Mutations in a minibinder directed at a Leptospira AcrR family regulator

The site on this AcrR family transcriptional regulator from Leptospira posed a problem of mixed chemistry. Its helices presented aromatic and aliphatic side chains interspersed with glycine and alanine, so a binder had to cover an uneven, largely nonpolar surface while accommodating the charged groups around it. All structures and effects on binding reported here were computed predictions, not measurements.

Target sequence: MPKIVDHNLYRIELLSKSLPIFVSKGVASVSMRELSKELGVSTGTLYHYFPTKEALFSSMVKHLVTLDAEAIHKLSEDTTSIIDIMNFISGKEMHFLNLILLAIDVKRHLSDSRELQKLVDDSFLAYETALNRFFQKETNGNGGKAFLAFFVGALFLKSKGDEDTSWIEFFEGLGYLGNLFSDQAKNID

Starting binder sequence: MKLTKEEEKENLRFGKDLVNYALDYTYDKLKKKGESTEELEENYKKAKEYVRKLFEKQIKKVD

The predicted pose of the binder on its target:
């Protein structure tokens, strides 16, 4: 009957399950009642962990972005190849697409919320900062920002269900310049 | 979430602008490093044309 609940692990579980719900319903439109129903928990339980949907959303974004930035950072310690980042991206395509769609949703429909706007801006900066570690030899450069822009743009292309073009085919189609992103990564001999 | 057709096209246009920003950045950095070659110029033109065709194809599919 009573079971020991690790409240931190359960809180993290709720955050992880929330991403597709926010994407499906829209951040502005979804209610805590809808969130609790979709998560399979009572509304009282959800409020115990998160006093508002904005708190739940912010906690979810911070958690997921932190995990992604840490993974990119670990990649930069283990490899010098931007190809490994491309593999990381292609392995989590829907995850990143969902986060980008949420960022657009916030920018488009929650422009009055300075707190959520800052959350989105800080999130992009976290990714940019992690990616810049692959461009350490670049003087006064924005290599991480440029790669992030490229990645976000490509995700919008693939959001249309373009099953004709894989990530590999897309980068190959850029030809020499696609390969030059790898030339702009760490120049480790 | 359900995007309108106009929102889908808006996302695609913004995505094209972002990809072009990245291509232009890379090209400019290589030119400044003295890698201004006939091969670099030709590949830059091909990459820009490829991006244009890809995004135009997807924008047309929205309509």
């Amino acid at each position: 009957m009573p079971k020991i609940v690790d409240h931190n692990l359960y809180r993290i579980e709720l955050l992880s399950k929330s991403l597709p719900i926010f994407v499906s319903k829209g951040v502005a439109s979804v209610s805590m009642r809808e969130l609790s129903k979709e998560l399979g928990v009572s509304t009282g339980t959800l409020y115990h962990y998160f006093p508002t949907k904005e708190a739940l959303f912010s906690s979810m974004v911070k958690h997921l972005v932190t995990l992604d930035a840490e993974a990119i950072h670990k990649l930069s310690e283990d490899t010098t190849s931007i190809i490994d980042i491309m593999n990381f991206i292609s392995g989590k395509e829907m995850h990143f697409l969902n986060l980008i769609l949420l960022a657009i949703d916030v920018k488009r429909h929650l422009s009055d919320s300075r707190e959520l706007q800052k959350l989105v801006d800080d999130s992009f900066l976290a990714y940019e900062t992690a990616l810049n570690r692959f461009f350490q030899k670049e003087t006064n450069g924005n290599g991480g920002k440029a790669f992030l822009a490229f990645f976000v743009g490509a995700l919008f292309l693939k959001s249309k269900g373009d099953e004709d073009t894989s990530w590999i085919e897309f980068f190959e189609g850029l030809g020499y310049l696609g390969n030059l992103f790898s030339d702009q990564a760490k120049n480790i001999d | 979430m359900k995007l309108t057709k106009e929102e889908e096209k808006e996302n695609l246009r913004f995505g094209k602008d972002l990809v072009n920003y990245a291509l232009d950045y890379t090209y400019d950095k290589l030119k400044k490093k003295g890698e201004s070659t006939e091969e670099l110029e030709e590949n830059y033109k091909k990459a820009k044309e490829y991006v244009r065709k890809l995004f135009e194809k997807q924008i047309k599919k929205v309509d």

The 63-residue binder began with a short loop and laid two helices against the target. Each design added mutations to the best design so far and was compared with it.

With Met1Trp + Ala47Ile installed, the binder was predicted to be inferior. Met1 had formed backbone hydrogen bonds with target Val23 and Ser24 and rested against Val23, Leu101 and Asp105. Trp1 lost those bonds and traded Leu101 for Leu102. In the second helix, Ile47 gave up the alanine's contact with target Leu177 and only grazed Leu174. Either larger side chain may have fitted poorly.

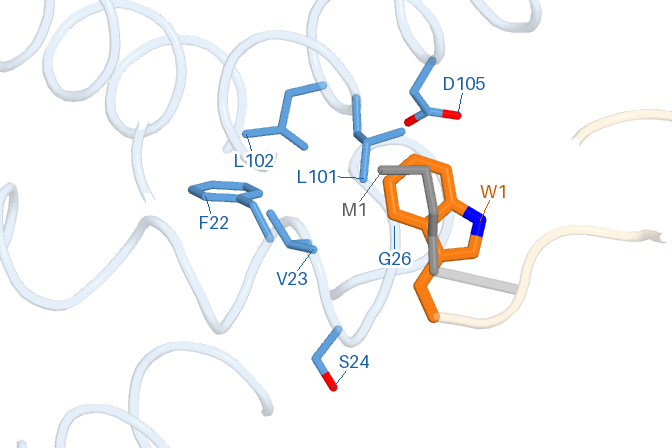
Met1Trp near target Val23, Ser24, Leu101, Leu102 and Asp105, with the old side chain in gray, the new one in orange and target residues in blue. Throughout, dashed lines are the polar contacts of just the one model drawn; the text follows the consensus of the predictions, so the two can differ.

Against the starting design, Met1Arg + Glu8Pro likely lost on binding by a wide margin. The binder could not be placed reliably, so its new contacts were unknown. Arginine put a charge at a partly nonpolar site, while proline removed the salt bridge from Glu8 to target Lys160 and may have distorted the first helix.

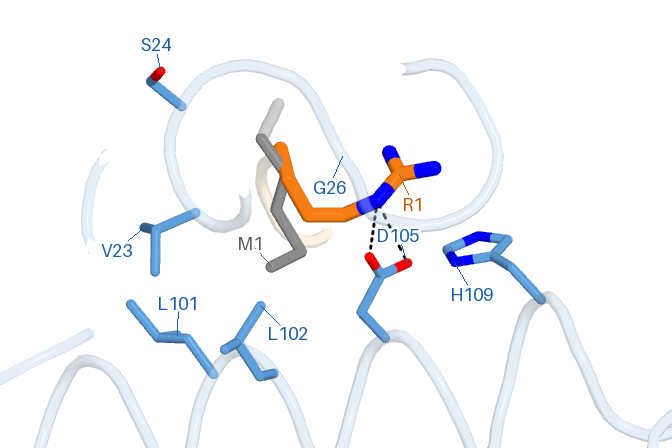
Met1Arg with target Val23, Ser24, Leu101 and Asp105.

The prediction for Glu7Arg + Tyr44Trp was severely impaired binding. Arg7 lay against target Arg108, as the glutamate had, but now brought like charges together, and Met1 lost its backbone hydrogen bonds. Trp44 reached target Tyr176, where the tyrosine had made no lasting contact. Repulsion near the binder's N terminus plausibly outweighed that gain.

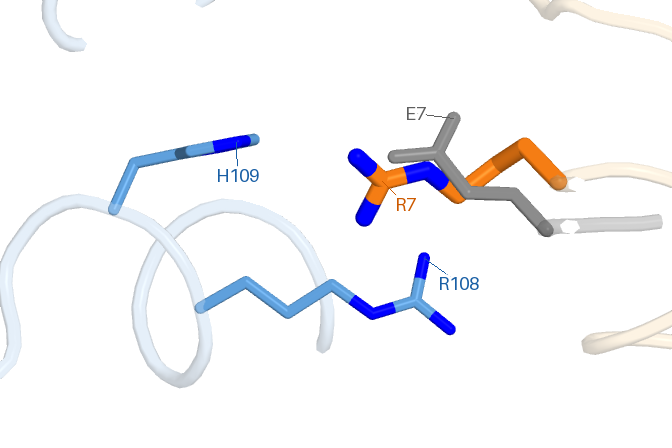
Glu7Arg beside target Arg108 and His109.

The Phe14Trp + Lys29Arg mutant was expected to bind about as well as the starting design. Phe14 had only brushed target Phe156, whereas the larger indole contacted Ile104, Val152 and Phe156. Arg29 kept the lysine's salt bridge to target Glu138 but no longer packed against it. The added nonpolar contact brought no evident net benefit.

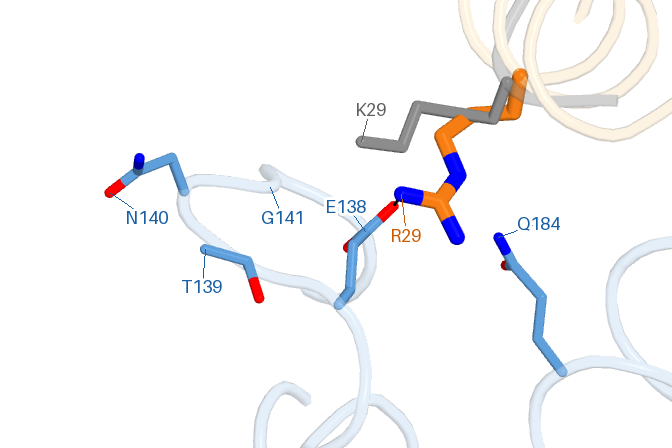
Lys29Arg near target Glu138.

With Thr26Ile + Lys29Phe installed, the modelled binder was roughly equivalent. Position 26 shifted from target Leu180 to Leu177 and Phe181, suitable partners for isoleucine. Phe29 stayed against target Glu138 but could not form a salt bridge, and binder Leu12, Leu23 and Tyr25 also lost interactions. Gains and losses may have cancelled.

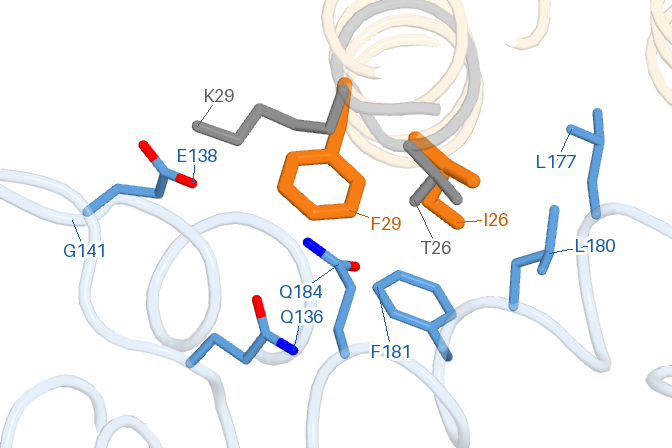
Thr26Ile and Lys29Phe with target Glu138, Leu177, Leu180 and Phe181.

Compared with the starting design, Glu39Arg + Leu40Phe likely lost on binding. Neither glutamate nor arginine at position 39, in the second helix, held a steady contact with the target, and Phe40 lost only a marginal one with Leu180. These small differences did not explain the decline.

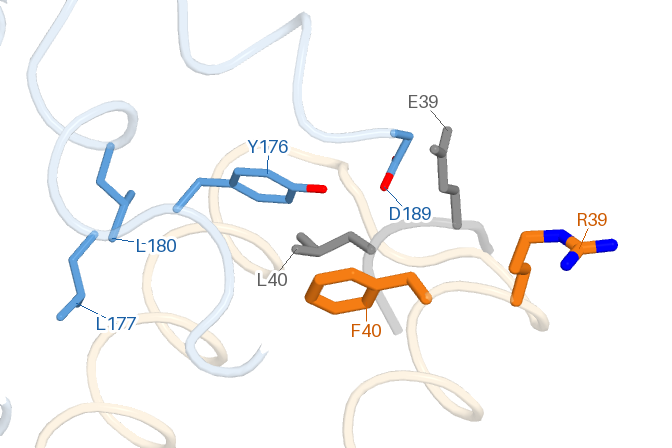
Glu39Arg and Leu40Phe near target Tyr176, Leu177 and Leu180.

The prediction for Val51Phe was improved binding. Valine in the second helix had scarcely reached target Leu174, whereas phenylalanine lay against Phe150, Leu157 and Gly173. The ring probably filled a nonpolar space too large for valine, compensating for contacts lost from binder Tyr50 to Leu174 and from Gln58 to Leu157. The gain belonged to this mutation alone, which was carried forward.

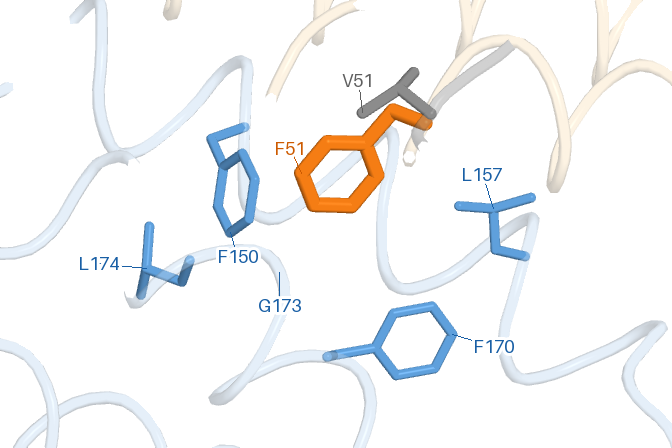
Val51Phe among target Phe150, Leu157, Phe170, Gly173 and Leu174.

The Thr26Leu + Thr37Glu mutant was expected to bind much like the best design so far. In the Val51Phe background, Thr26 had touched target Leu180 and Phe181, and leucine exchanged the latter for Leu177. Position 37 stayed clear of the target, while binder Asn43 gained contact with Tyr176. Trading one nonpolar partner for another apparently changed little, and neither mutation was kept.

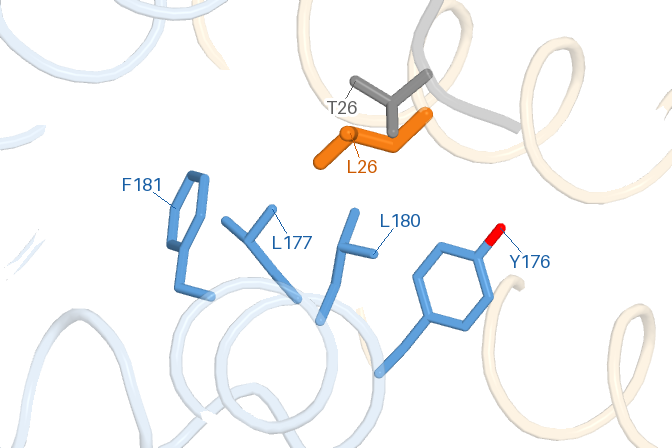
Thr26Leu beside target Leu177, Leu180 and Phe181.

With Lys29Tyr + Gln58Glu installed, the binder was predicted to be about equivalent. Tyr29 rested against target Glu138 as lysine had, and Glu58 did the same as glutamine against target Lys160. Despite its complementary charge, Glu58 formed no salt bridge, and the unchanged contacts were consistent with the outcome.

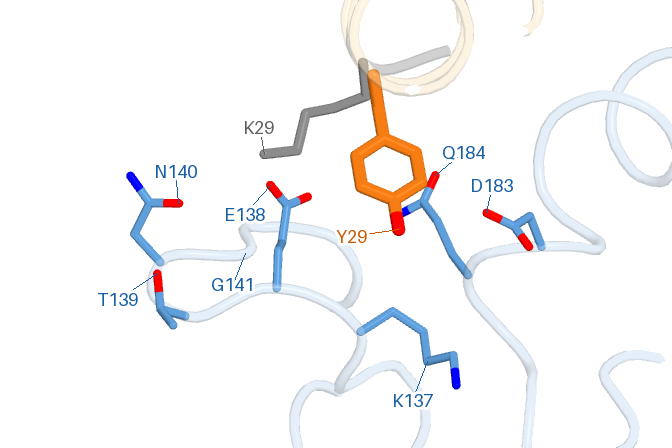
Lys29Tyr near target Glu138.

Against the best design so far, Leu30Gly + Tyr50Lys likely won on binding. Gly30 gave up the leucine's contact with target Leu180. Lys50 preserved a hydrogen bond to the backbone of target Glu169 but lost the tyrosine's packing on Gly173. Elsewhere, binder Tyr25 gained contact with Leu180, Thr26 with Leu177, and Asn43 with Tyr176. Removing bulk may have let the helices settle differently, although the two contributions could not be separated. Both mutations were carried forward.

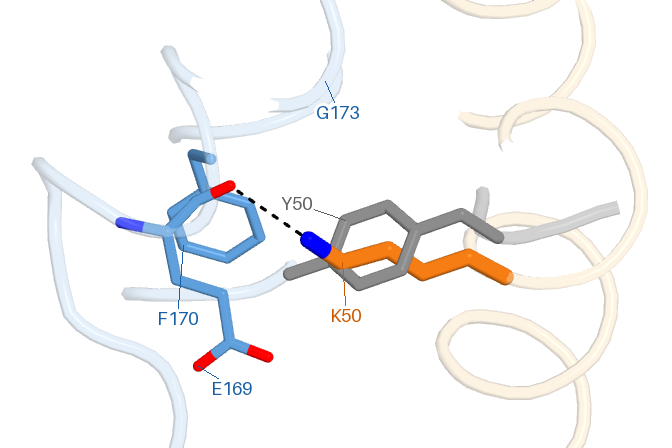
Tyr50Lys near target Glu169, Phe170 and Gly173.

The prediction for Leu18Asn + Thr26Leu was improved binding. Asn18, in the first helix, kept the leucine's contacts with target Ala149 and Val152. Leu26 added Phe181 to the threonine's partners, Leu177 and Leu180. Binder Asn11 and Phe14 gained packing and Lys29 bonded to the backbone of Leu180, while Leu12 and Tyr25 lost some interactions. Fuller coverage of the nonpolar patch may have helped, but Thr26Leu had given no gain in its earlier pairing, so Asn18 or the altered background probably mattered too. Both mutations were retained.

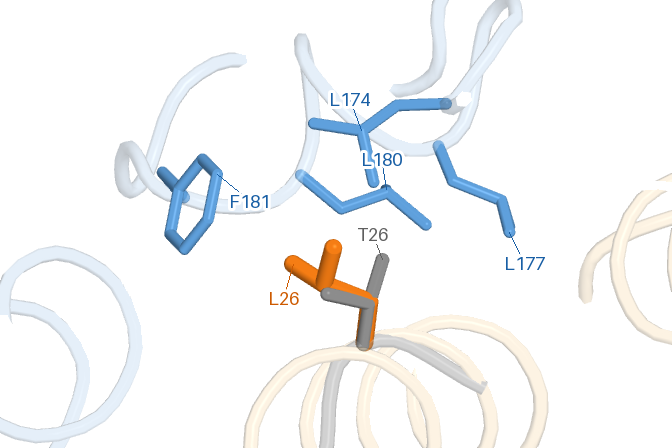
Thr26Leu with target Leu174, Leu177, Leu180 and Phe181.

The Leu23Arg mutant was expected to bind far less avidly than the best design so far. Leu23, in the first helix, had made only glancing contact with target Leu174, yet its replacement left no dependable binding arrangement. A charge may have been poorly tolerated in these nonpolar surroundings, or the leucine may have supported the binder's own fold.

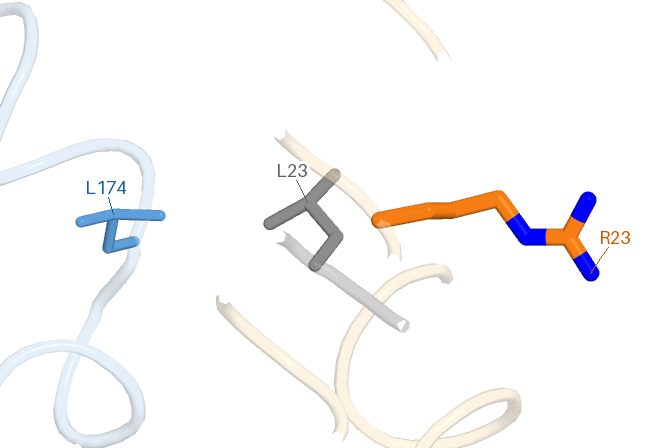
Leu23Arg near target Leu174, with the variant laid onto the earlier design's pose.

With Ala22Met + Phe55Ile installed, the modelled binder was markedly inferior. Ala22 had sat against target Phe150, and methionine also reached Ala146 and Phe147. In the second helix, Ile55 kept target Leu157 but lost the ring's contact with Gly153. Other interactions were reshuffled, including loss of the hydrogen bond from binder Tyr25 to the backbone of Gly143. Crowding at position 22, poorer coverage at 55, or both could have been responsible.

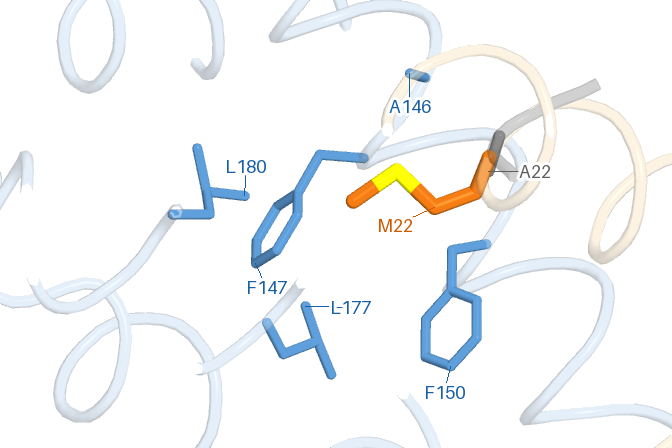
Ala22Met against target Ala146, Phe147 and Phe150.

Against the best design so far, Ala22Phe + Leu40Gln likely lost heavily on binding. Phe22 extended beyond target Phe150 to Ala146, Phe147 and Leu174, but binder Val19 lost Phe150 and Leu26 lost Phe181. Gln40 lacked the backbone hydrogen bond that linked Leu40 to target Tyr176. As with methionine, a large residue at position 22 may have displaced its neighbours, although neither was tested alone.

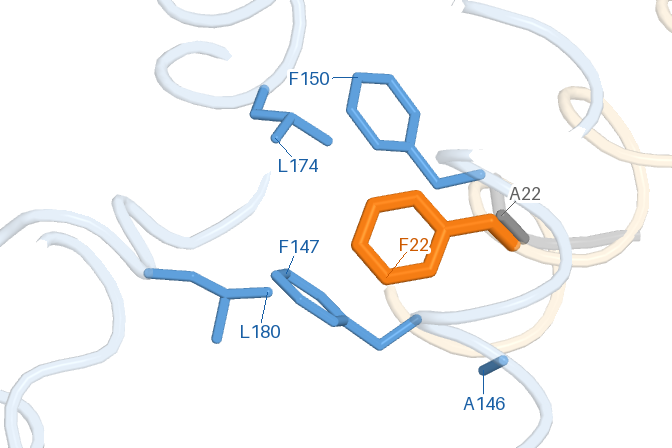
Ala22Phe with target Ala146, Phe147, Phe150 and Leu174.

The prediction for Glu7Phe + Leu54Val was severely impaired binding. Phe7 remained against target Arg108 but lost the glutamate's hydrogen bond to His109. The shorter Val54 touched target Phe170 instead of Leu157, and binder Lys29 lost hydrogen bonds to the backbone of Phe181 and Ser182. Together with the Glu7Arg design, this suggested that an acidic residue suited position 7, though Val54 could have contributed.

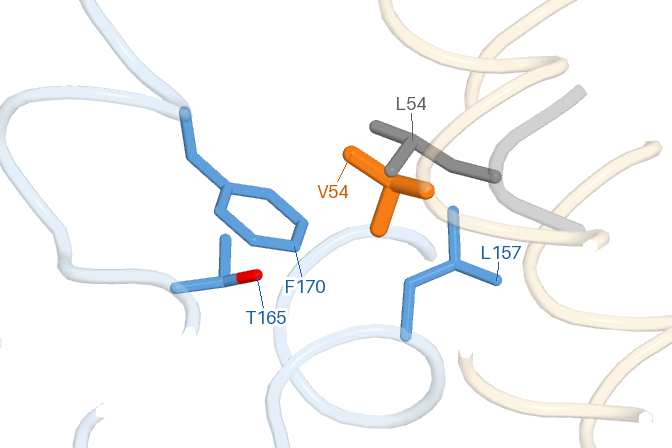
Leu54Val near target Leu157 and Phe170.

The best design overall combined Leu18Asn + Thr26Leu + Leu30Gly + Tyr50Lys + Val51Phe. It had a confidently modelled interface and was predicted to bind far better than the starting design.

Final binder sequence: MKLTKEEEKENLRFGKDNVNYALDYLYDKGKKKGESTEELEENYKKAKEKFRKLFEKQIKKVD

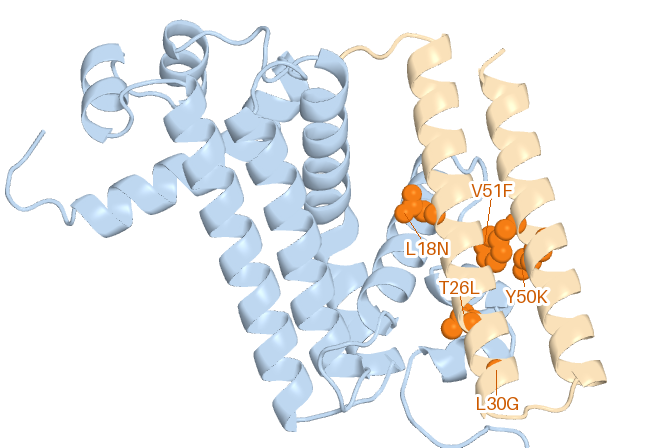
The final complex, with the target in pale blue, the binder in pale orange and side chains that differ from the start as orange spheres.

The predictions favored a nonpolar centre with side chains matched to the available space. The clearest preference was for an aromatic ring at binder position 51, against target Phe150, Leu157, Phe170 and Gly173. Paired mutations gave weaker support for a small Ala22 against Phe150, Leu54 and Phe55 against Leu157, and Leu26 on Leu177, Leu180 and Phe181. Asn18, Gly30 and Lys50 were favored only in their combinations. At the margins, the preferred design kept Met1 bonded to the backbone of target Val23 and Ser24, with acidic Glu7, Glu8 and Glu10 facing target Arg108, His109 and Lys160. Position 29 tolerated basic and aromatic residues in the earlier backgrounds.

The predictions argued against arginine at binder position 23 and, less directly, against bulk at 22, positive charge beside target Arg108, proline in the first helix and replacement of Met1 or Leu40. Additional contacts were not sufficient in themselves, and the predictions favored filling open space while preserving the fit of neighbouring residues.